Side-chain swaps in a nanobody designed against ribosomal protein bL21

The target is large ribosomal subunit protein bL21 from Treponema, possibly one domain of it: MYALIEYKGKQYKVERGSSIVVDNISEVAPGGCIDVREVLMIGGEGLTRIGSPYLEGVGVRAVVGECFRSRKITVYKYKSKKDYHRTIGHRQWYTRLTVSDILGV

The starting nanobody, numbered sequentially rather than by an antibody scheme, is: QVQLVESGGGLVQPGGSLRLSCVDSRSISSSDWRNWYRQAPGKERELVAALAPGGRTMYADSVKGRFTISRDNAKNTVYLQMRDLKPEDTAVYYCNLIEESPGGDSPWGQGTQVTVSS

Predicted structure:
Amino acid sequence: MYALIEYKGKQYKVERGSSIVVDNISEVAPGGCIDVREVLMIGGEGLTRIGSPYLEGVGVRAVVGECFRSRKITVYKYKSKKDYHRTIGHRQWYTRLTVSDILGV
Amino acid sequence: QVQLVESGGGLVQPGGSLRLSCVDSRSISSSDWRNWYRQAPGKERELVAALAPGGRTMYADSVKGRFTISRDNAKNTVYLQMRDLKPEDTAVYYCNLIEESPGGDSPWGQGTQVTVSS
Repeated sequence: MYALIEYKGKQYKVERGSSIVVDNISEVAPGGCIDVREVLMIGGEGLTRIGSPYLEGVGVRAVVGECFRSRKITVYKYKSKKDYHRTIGHRQWYTRLTVSDILGV
Repeated sequence: QVQLVESGGGLVQPGGSLRLSCVDSRSISSSDWRNWYRQAPGKERELVAALAPGGRTMYADSVKGRFTISRDNAKNTVYLQMRDLKPEDTAVYYCNLIEESPGGDSPWGQGTQVTVSS
């Protein structure tokens, strides 16, 4: 069983135990938990449910990991038309989320 | 880095048909999800069709039996064939993808307008 979720404007495919990498989360300390309610669909094991826009009564619980920087971000600077010169040389901070459960299923 | 371009929208009468195209400027990976979404005025963007890795198709209940998602890898194109169109299908239609590993999607394009009106 898997879910497609939306978190901070981006979409991810997740399962219980999956890890995803998202933009840094400053409001929750490492080891804390978050619930993502923006679940677009649930699928697998003969089950398919698609929300309009999100499934009601369904959520994804994740544990917040340590933040880190990625060296691969420098490629994005040359293709952005927005304030590129203001972000040159700045590395992006990311957070790893580990999905502990898919709720309401 | 990935650029998705939607086309094929237009004005159509109720009961009509349209085929939308989504061209990927790179190449289509079989490991990515390829999805169609729509956003009607004043509403949130919603998923209407999904094409999973391995080729399984899934549809929102509101469009099931009327819409068909498909791909042509030689043309780097994903299609949404829409039949029996209704005024409620009026929206801007977007395509996007979801990478299975390490995850993520592409930036949203401008979309293509579909208007169903008598």

All structures and outcomes here are computed predictions, not measurements of binding.

The first variant makes the swaps R56K, M58A and E100D in the nanobody. Arg56 in CDR2 grazes target Tyr2 and Gly44, Met58 packs on target Met41 and Thr48, and Glu100 in CDR3 packs and forms a salt bridge with target Lys13. The calculation favors the variant, which becomes the incumbent, the design that further swaps build on. Lys56 has no stable contact, Ala58 keeps Met41 and Asp100 keeps the salt bridge. The binder's Trp33 gains target Met41, Pro102 gains target Ile20, and Asp105 pairs its backbone with target Gln11. Shorter side chains may allow closer seating, though no swap is isolated.

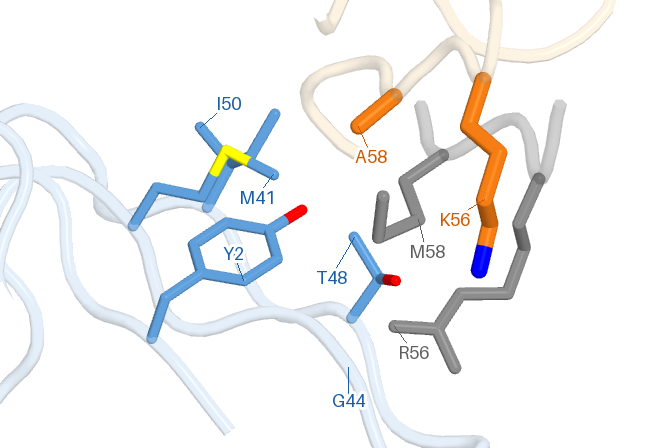
M58A and R56K near target Tyr2, Met41, Gly44 and Thr48, with old side chains gray, new ones orange and target residues blue. Only one of the repeated predictions is pictured each time, with dashes for its possible hydrogen bonds; the description keeps to bonds found in a majority of the models.

Next come R26M, W33L and D105L. In CDR1, Arg26 makes no lasting contact, while Trp33 covers target Tyr2, Leu4, Lys13 and Met41. Asp105 in CDR3 packs on target Lys10 and Gln11 and hydrogen-bonds to the latter. This combination is strongly disfavored. The pose shifts, Leu33 misses Leu4, and Leu105 retains only packing and backbone pairing with Gln11. Losing both a broad ring and a hydrogen-bonding carboxylate probably contributes.

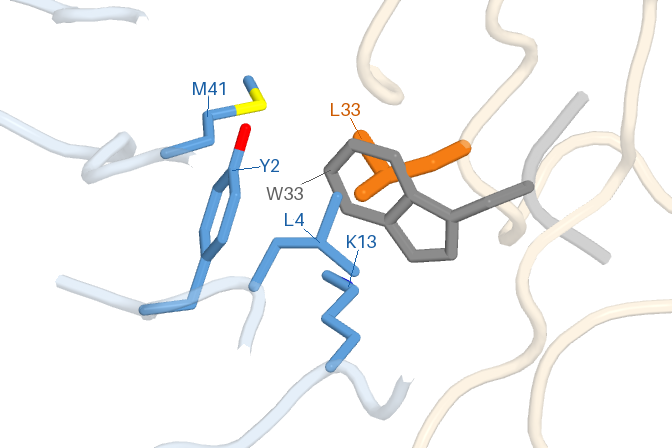
W33L beside target Tyr2, Leu4, Lys13 and Met41.

K56S, A58K and D105E alter the free Lys56, the alanine on target Met41 and the aspartate on target Lys10 and Gln11. The calculation strongly disfavors them and finds no reliable pose. Lysine may suit the nonpolar Met41 patch poorly, and glutamate may overreach the aspartate's hydrogen bonds.

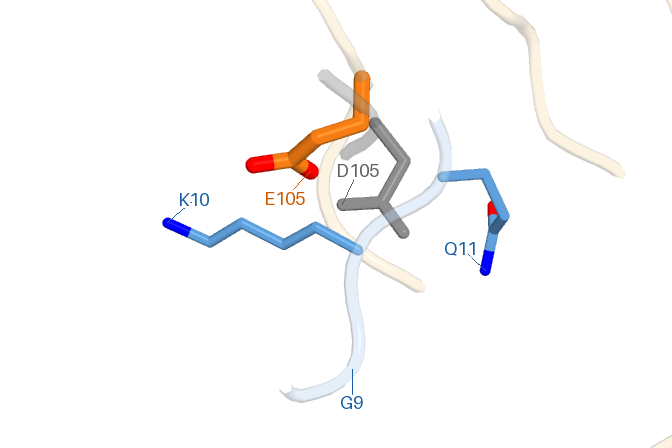
D105E beside target Gly9, Lys10 and Gln11.

Another variant combines R26N, P102I and G103K. Arg26 is free of the target. In CDR3, Pro102 packs on target Ile20 and Val21 and pairs with the Val21 backbone, while Gly103 brushes target Tyr12. The result is heavily disfavored. Ile102 only grazes Tyr12, and Lys103 barely reaches Tyr12 and Val21. The proline-glycine pair plausibly shapes the turn that meets this target strand.

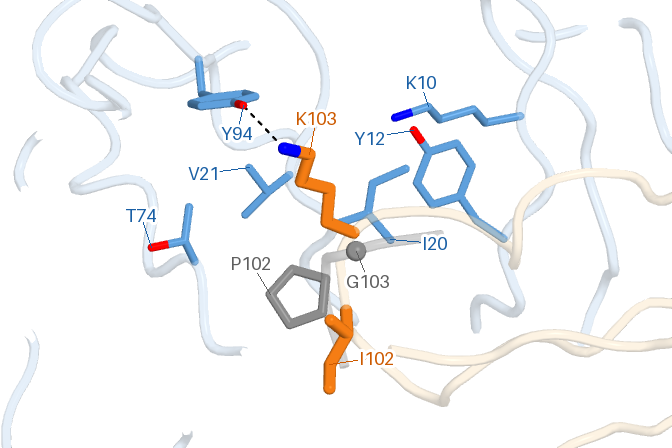
P102I and G103K near target Tyr12, Ile20 and Val21.

A58K and D105E return with P102Y, changing the residues that meet target Met41, Gln11 and Val21, respectively. Again the calculation is strongly against the variant, and no credible complex emerges. The recurring pair could be responsible, as could loss of the proline's constraint on the loop.

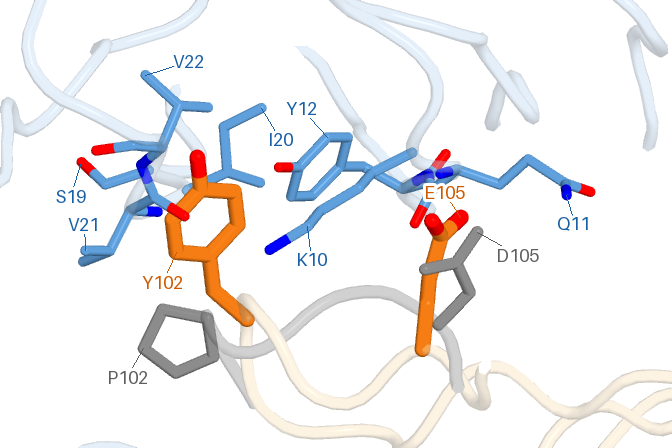
P102Y and D105E, laid onto the incumbent's pose, near target Lys10, Gln11, Ile20 and Val21.

R34Y, K56R and I98L change two residues without steady contacts, along with Ile98 of CDR3, which packs on target Leu4, Gln11, Tyr12 and Lys13. The variant is disfavored by a wide margin. Yet Leu98 keeps all four partners, Arg56 hydrogen-bonds to the backbone of target Gly44, and Ala58 merely trades target Met41 for Ile50. The contacts do not explain the outcome.

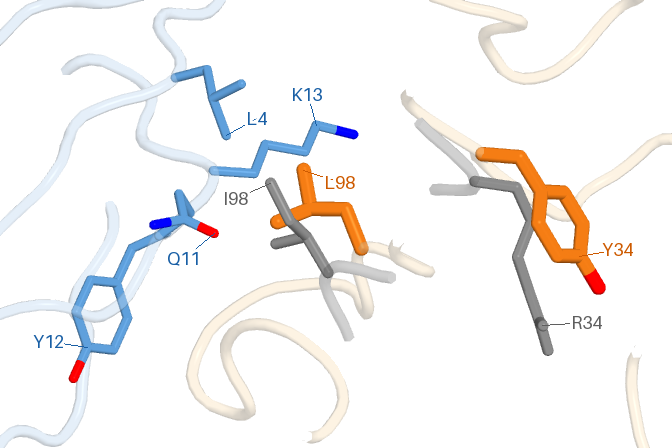
I98L and R34Y, with target Leu4, Gln11, Tyr12 and Lys13.

E99K, G104D and P107Y all lie in CDR3, where Glu99 and Pro107 have no stable partner and Gly104 skims target Gln11 and Tyr12. The calculation strongly disfavors the set, leaving the pose uncertain. Replacing a glycine and a proline may change the loop's shape, even though they touch little.

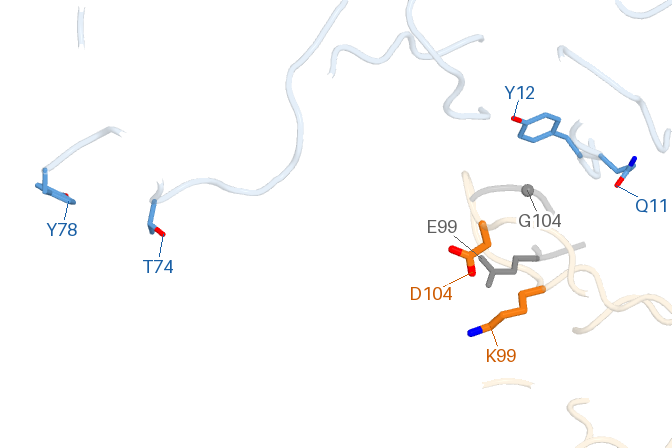
G104D and E99K near target Gln11, Tyr12, Thr74 and Tyr78.

W33I, A58W and I98W redistribute bulk. Trp33 and Ile98 share target Leu4 and Lys13, and Ala58 rests on target Met41. These swaps are sharply disfavored, with no dependable docking. The new tryptophans may crowd their sites while isoleucine underfills the old one.

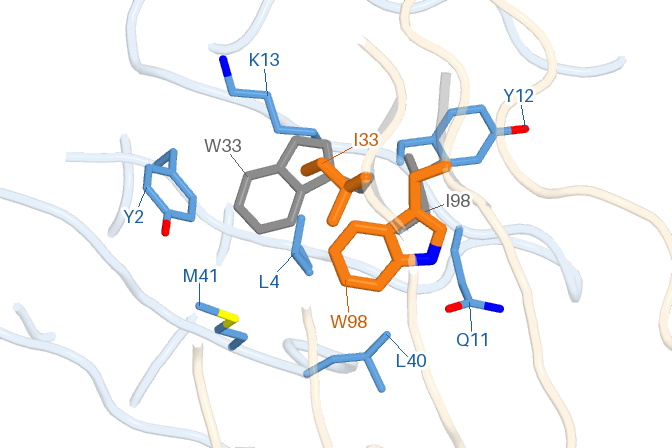
I98W and W33I, laid onto the incumbent's pose, near target Tyr2, Leu4, Gln11 and Lys13.

K56R and I98L are now joined by S101V. Of the old residues, only Ile98 has steady contacts, on target Leu4 and Gln11 through Lys13. The calculation disfavors this variant. In a shifted pose, Leu98 loses Leu4 and Val101 grazes target Val21. The binder's Gly103 gains backbone hydrogen bonds, but its framework Tyr37 leaves target Gln11 and its Trp33 leaves Lys13. The losses apparently outweigh the gains.

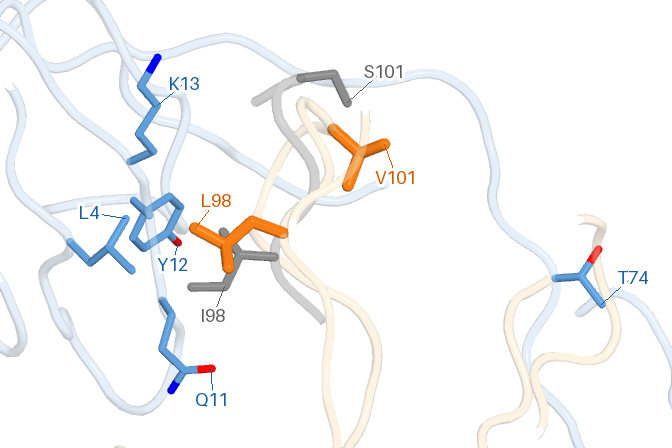
I98L and S101V, with target Leu4, Gln11, Tyr12, Lys13 and Thr74.

In R26D, A58S and E99P, only Ala58 starts with a stable partner, target Met41. The calculation is essentially indifferent, and the incumbent stays. Ser58 lightly touches target Met41, Thr48 and Ile50, the other two remain free, and Asp105 loses a hydrogen bond to target Gln11. Serine is probably small enough to stand in for alanine.

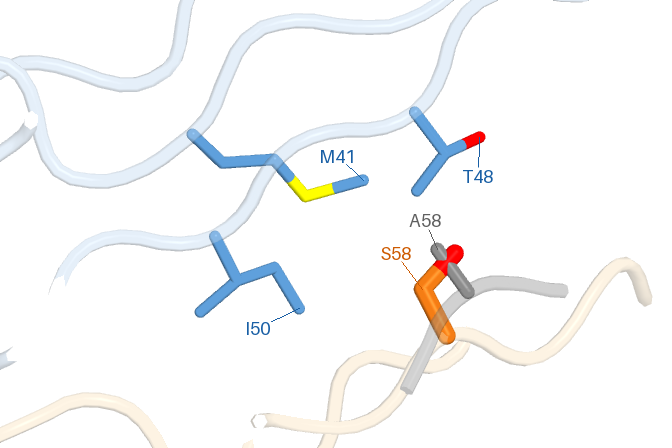
A58S beside target Met41, Thr48 and Ile50.

R26Y, N35R and G103R replace the free Arg26, the CDR1 asparagine that grazes target Leu4, and the glycine near target Tyr12. The variant is strongly disfavored and has no convincing pose. Long, charged arginines may be hard to accommodate beside a leucine or within the CDR3 turn.

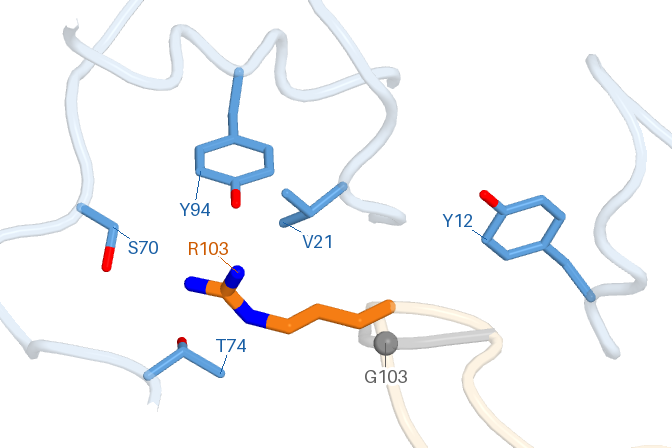
G103R near target Tyr12, Val21 and Tyr94.

The next set is I28V, I98P and G103K. Ile28 in CDR1 has no steady contact, Ile98 spans target Leu4 and Gln11 through Lys13, and Gly103 brushes Tyr12. The calculation disfavors it heavily. Pro98 retains only Leu4, Lys103 adds nothing, and Asp105 loses target Lys10 and a hydrogen bond to Gln11. Proline's short reach and constrained backbone may disturb the loop.

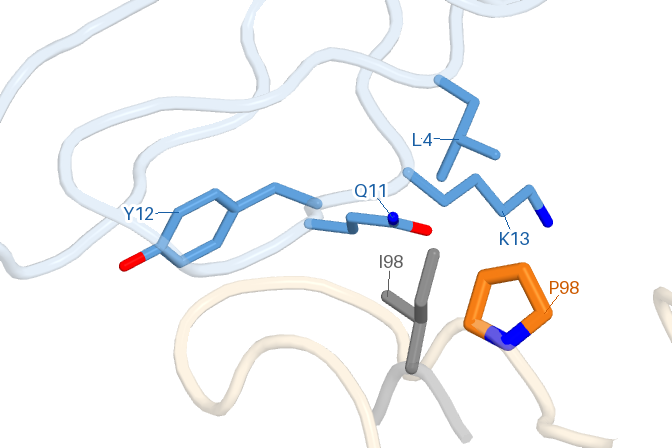
I98P beside target Leu4, Gln11, Tyr12 and Lys13.

S101A, G103A and G104A place alanines in CDR3, at a free serine and two glycines that skim target Tyr12. They are strongly disfavored, and the binder cannot be placed reliably. Since the added groups are so small, the loop may need backbone angles that glycine adopts most easily.

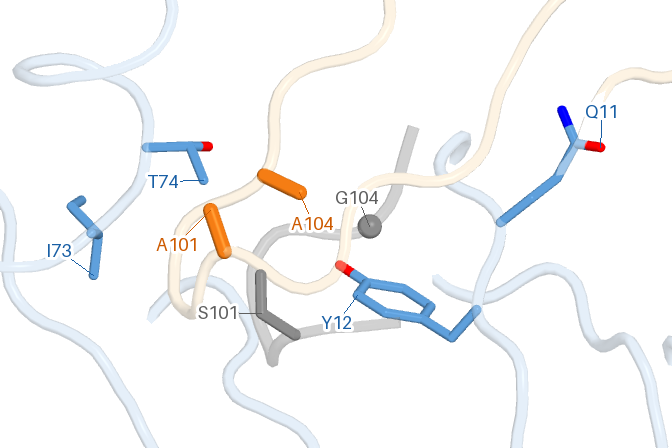
S101A and G104A, laid onto the incumbent's pose, near target Gln11, Tyr12, Ile73 and Thr74.

R34Y and I98L recur with E99M. Arg34 and Glu99 lack steady contacts, while Ile98 packs on target Leu4 and Gln11 through Lys13. This variant is favored by the calculation and becomes the incumbent. The pose shifts, Leu98 keeps Leu4 and Gln11, and Tyr34 and Met99 stay free. In the framework, Tyr37 moves from target Gln11 to Leu40, and Arg45 forms a salt bridge with target Glu6. The binder's Ala50 takes over target Met41 from Ala58. Because the earlier variant with R34Y and I98L had Arg56 and Glu99, the benefit seems to depend on Lys56, Met99 or both, probably through the pose.

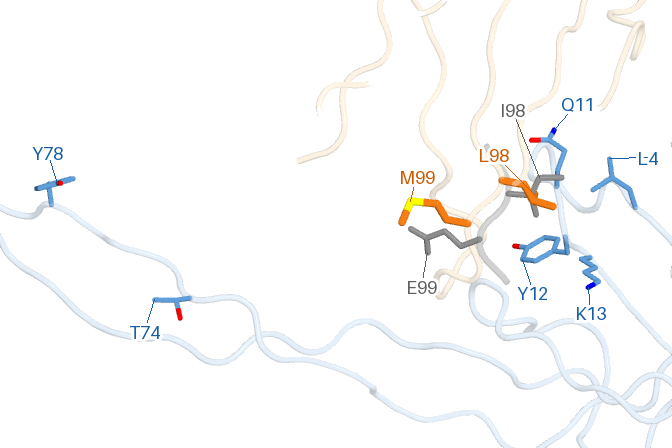
I98L and E99M, with target Leu4, Gln11, Tyr12, Lys13, Thr74 and Tyr78.

On this background come K56R, M99E and S101Y. Lys56 grazes target Gly44, Met99 is free and Ser101 brushes target Val21. The calculation strongly disfavors the change. Arg56 only skims target Gly44 through Gly46, and Glu99 and Tyr101 find no partner. The framework loses its contacts with target Leu40, Pro53 and Glu6, suggesting that these loop positions influence how the whole binder sits.

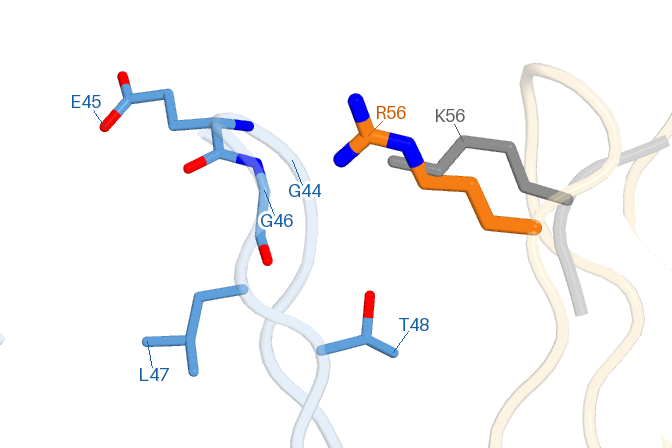
K56R near target Gly44, Glu45 and Gly46.

W33N, L98S and D105Q replace the tryptophan on target Tyr2, Lys13 and Met41, the leucine on target Leu4 and Gln11, and the aspartate now salt-bridged to target Lys10. The trio is heavily disfavored, without a trustworthy pose. Removing two nonpolar anchors and a complementary charge is the likely cause.

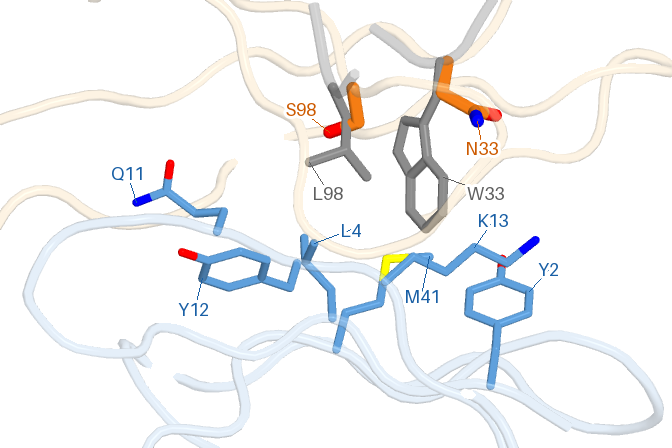
W33N and L98S, laid onto the incumbent's pose, near target Tyr2, Leu4, Gln11, Lys13 and Met41.

K56S, M99E and S101L revisit the free Met99 and the two residues that graze target Gly44 and Val21. The calculation again comes out strongly against the variant. The pose shifts, Glu99 barely reaches target Tyr78, and Ser56 and Leu101 are unengaged. The same framework contacts with target Leu40, Pro53 and Glu6 disappear. Both M99E variants share this loss, but both also alter positions 56 and 101.

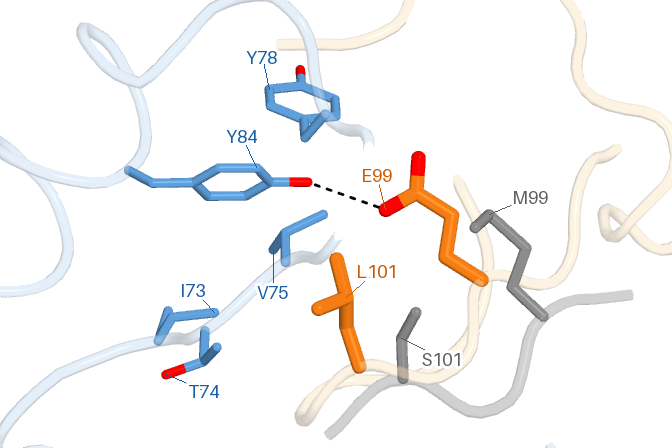
S101L and M99E near target Ile73, Thr74, Val75 and Tyr78.

Y59W, L98P and G104K follow. Tyr59 in CDR2 brushes target Ile50, Leu98 packs on target Leu4 and Gln11, and the Gly104 backbone hydrogen-bonds to target Tyr12. The variant is disfavored by a large margin. Trp59 still only brushes Ile50, Pro98 keeps just Leu4, and Lys104 has no stable contact. The binder's Gly103 also loses its pairing with target Val21, consistent with a distorted CDR3.

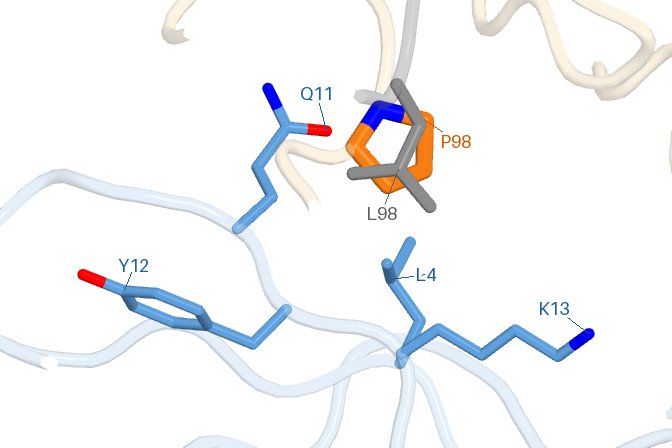
L98P beside target Leu4, Gln11, Tyr12 and Lys13.

N35G, Y59F and S101N change residues that lightly touch target Leu4, Ile50 and Val21, respectively. The calculation strongly disfavors them and settles on no reliable pose. Such slight contacts do not explain the result, though glycine at 35 might loosen the binder's own structure.

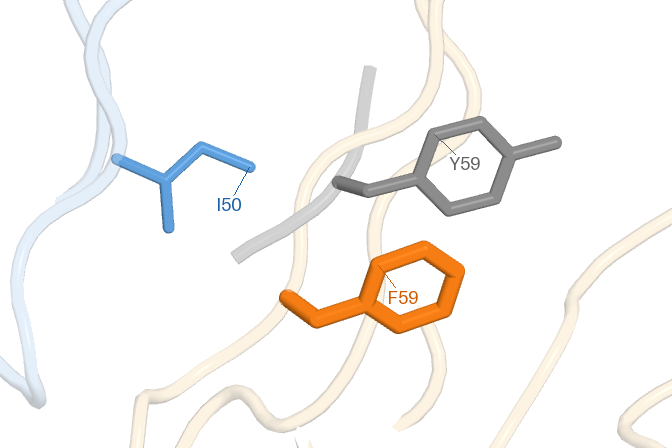
Y59F beside target Ile50.

The best design overall is the incumbent carrying R34Y, R56K, M58A, I98L, E99M and E100D. It is strongly favored over the start, and its interface is predicted with confidence. Its sequence is: QVQLVESGGGLVQPGGSLRLSCVDSRSISSSDWYNWYRQAPGKERELVAALAPGGKTAYADSVKGRFTISRDNAKNTVYLQMRDLKPEDTAVYYCNLLMDSPGGDSPWGQGTQVTVSS

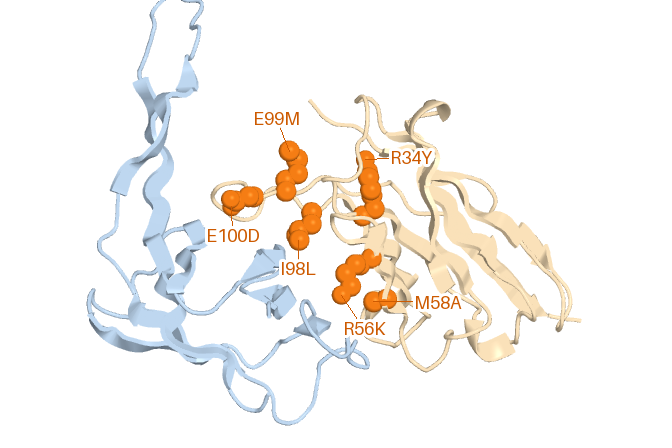
The final complex, with the target pale blue, the binder pale orange and side chains that differ from the start as orange spheres.

The predictions favor a binder that covers this target's nonpolar surface with a broad aromatic at 33, against target Tyr2, Lys13 and Met41, and a branched aliphatic at 98, against target Leu4 and Gln11. The binder's Leu47, Ala50 and a small residue at 58 cover target Met41, Thr48 and Ile50. Its framework adds Tyr37 on target Leu40, Glu44 and Glu46 on target Pro53, Trp108 on target Gln11, and a salt bridge from Arg45 to target Glu6.

In CDR3, the predictions favor keeping Pro102 against target Val21 and Tyr94, glycines at 103 and 104 for backbone hydrogen bonds to target Lys10, Tyr12 and Val21, and aspartate at 105 opposite target Lys10. Lys56, Met99 and Ser101 belong to the favored combination despite touching little. The changes to avoid are shrinking Trp33, putting lysine or tryptophan at 58, putting proline, serine or tryptophan at 98, and replacing any residue from 102 to 105, although each was tested only alongside other swaps.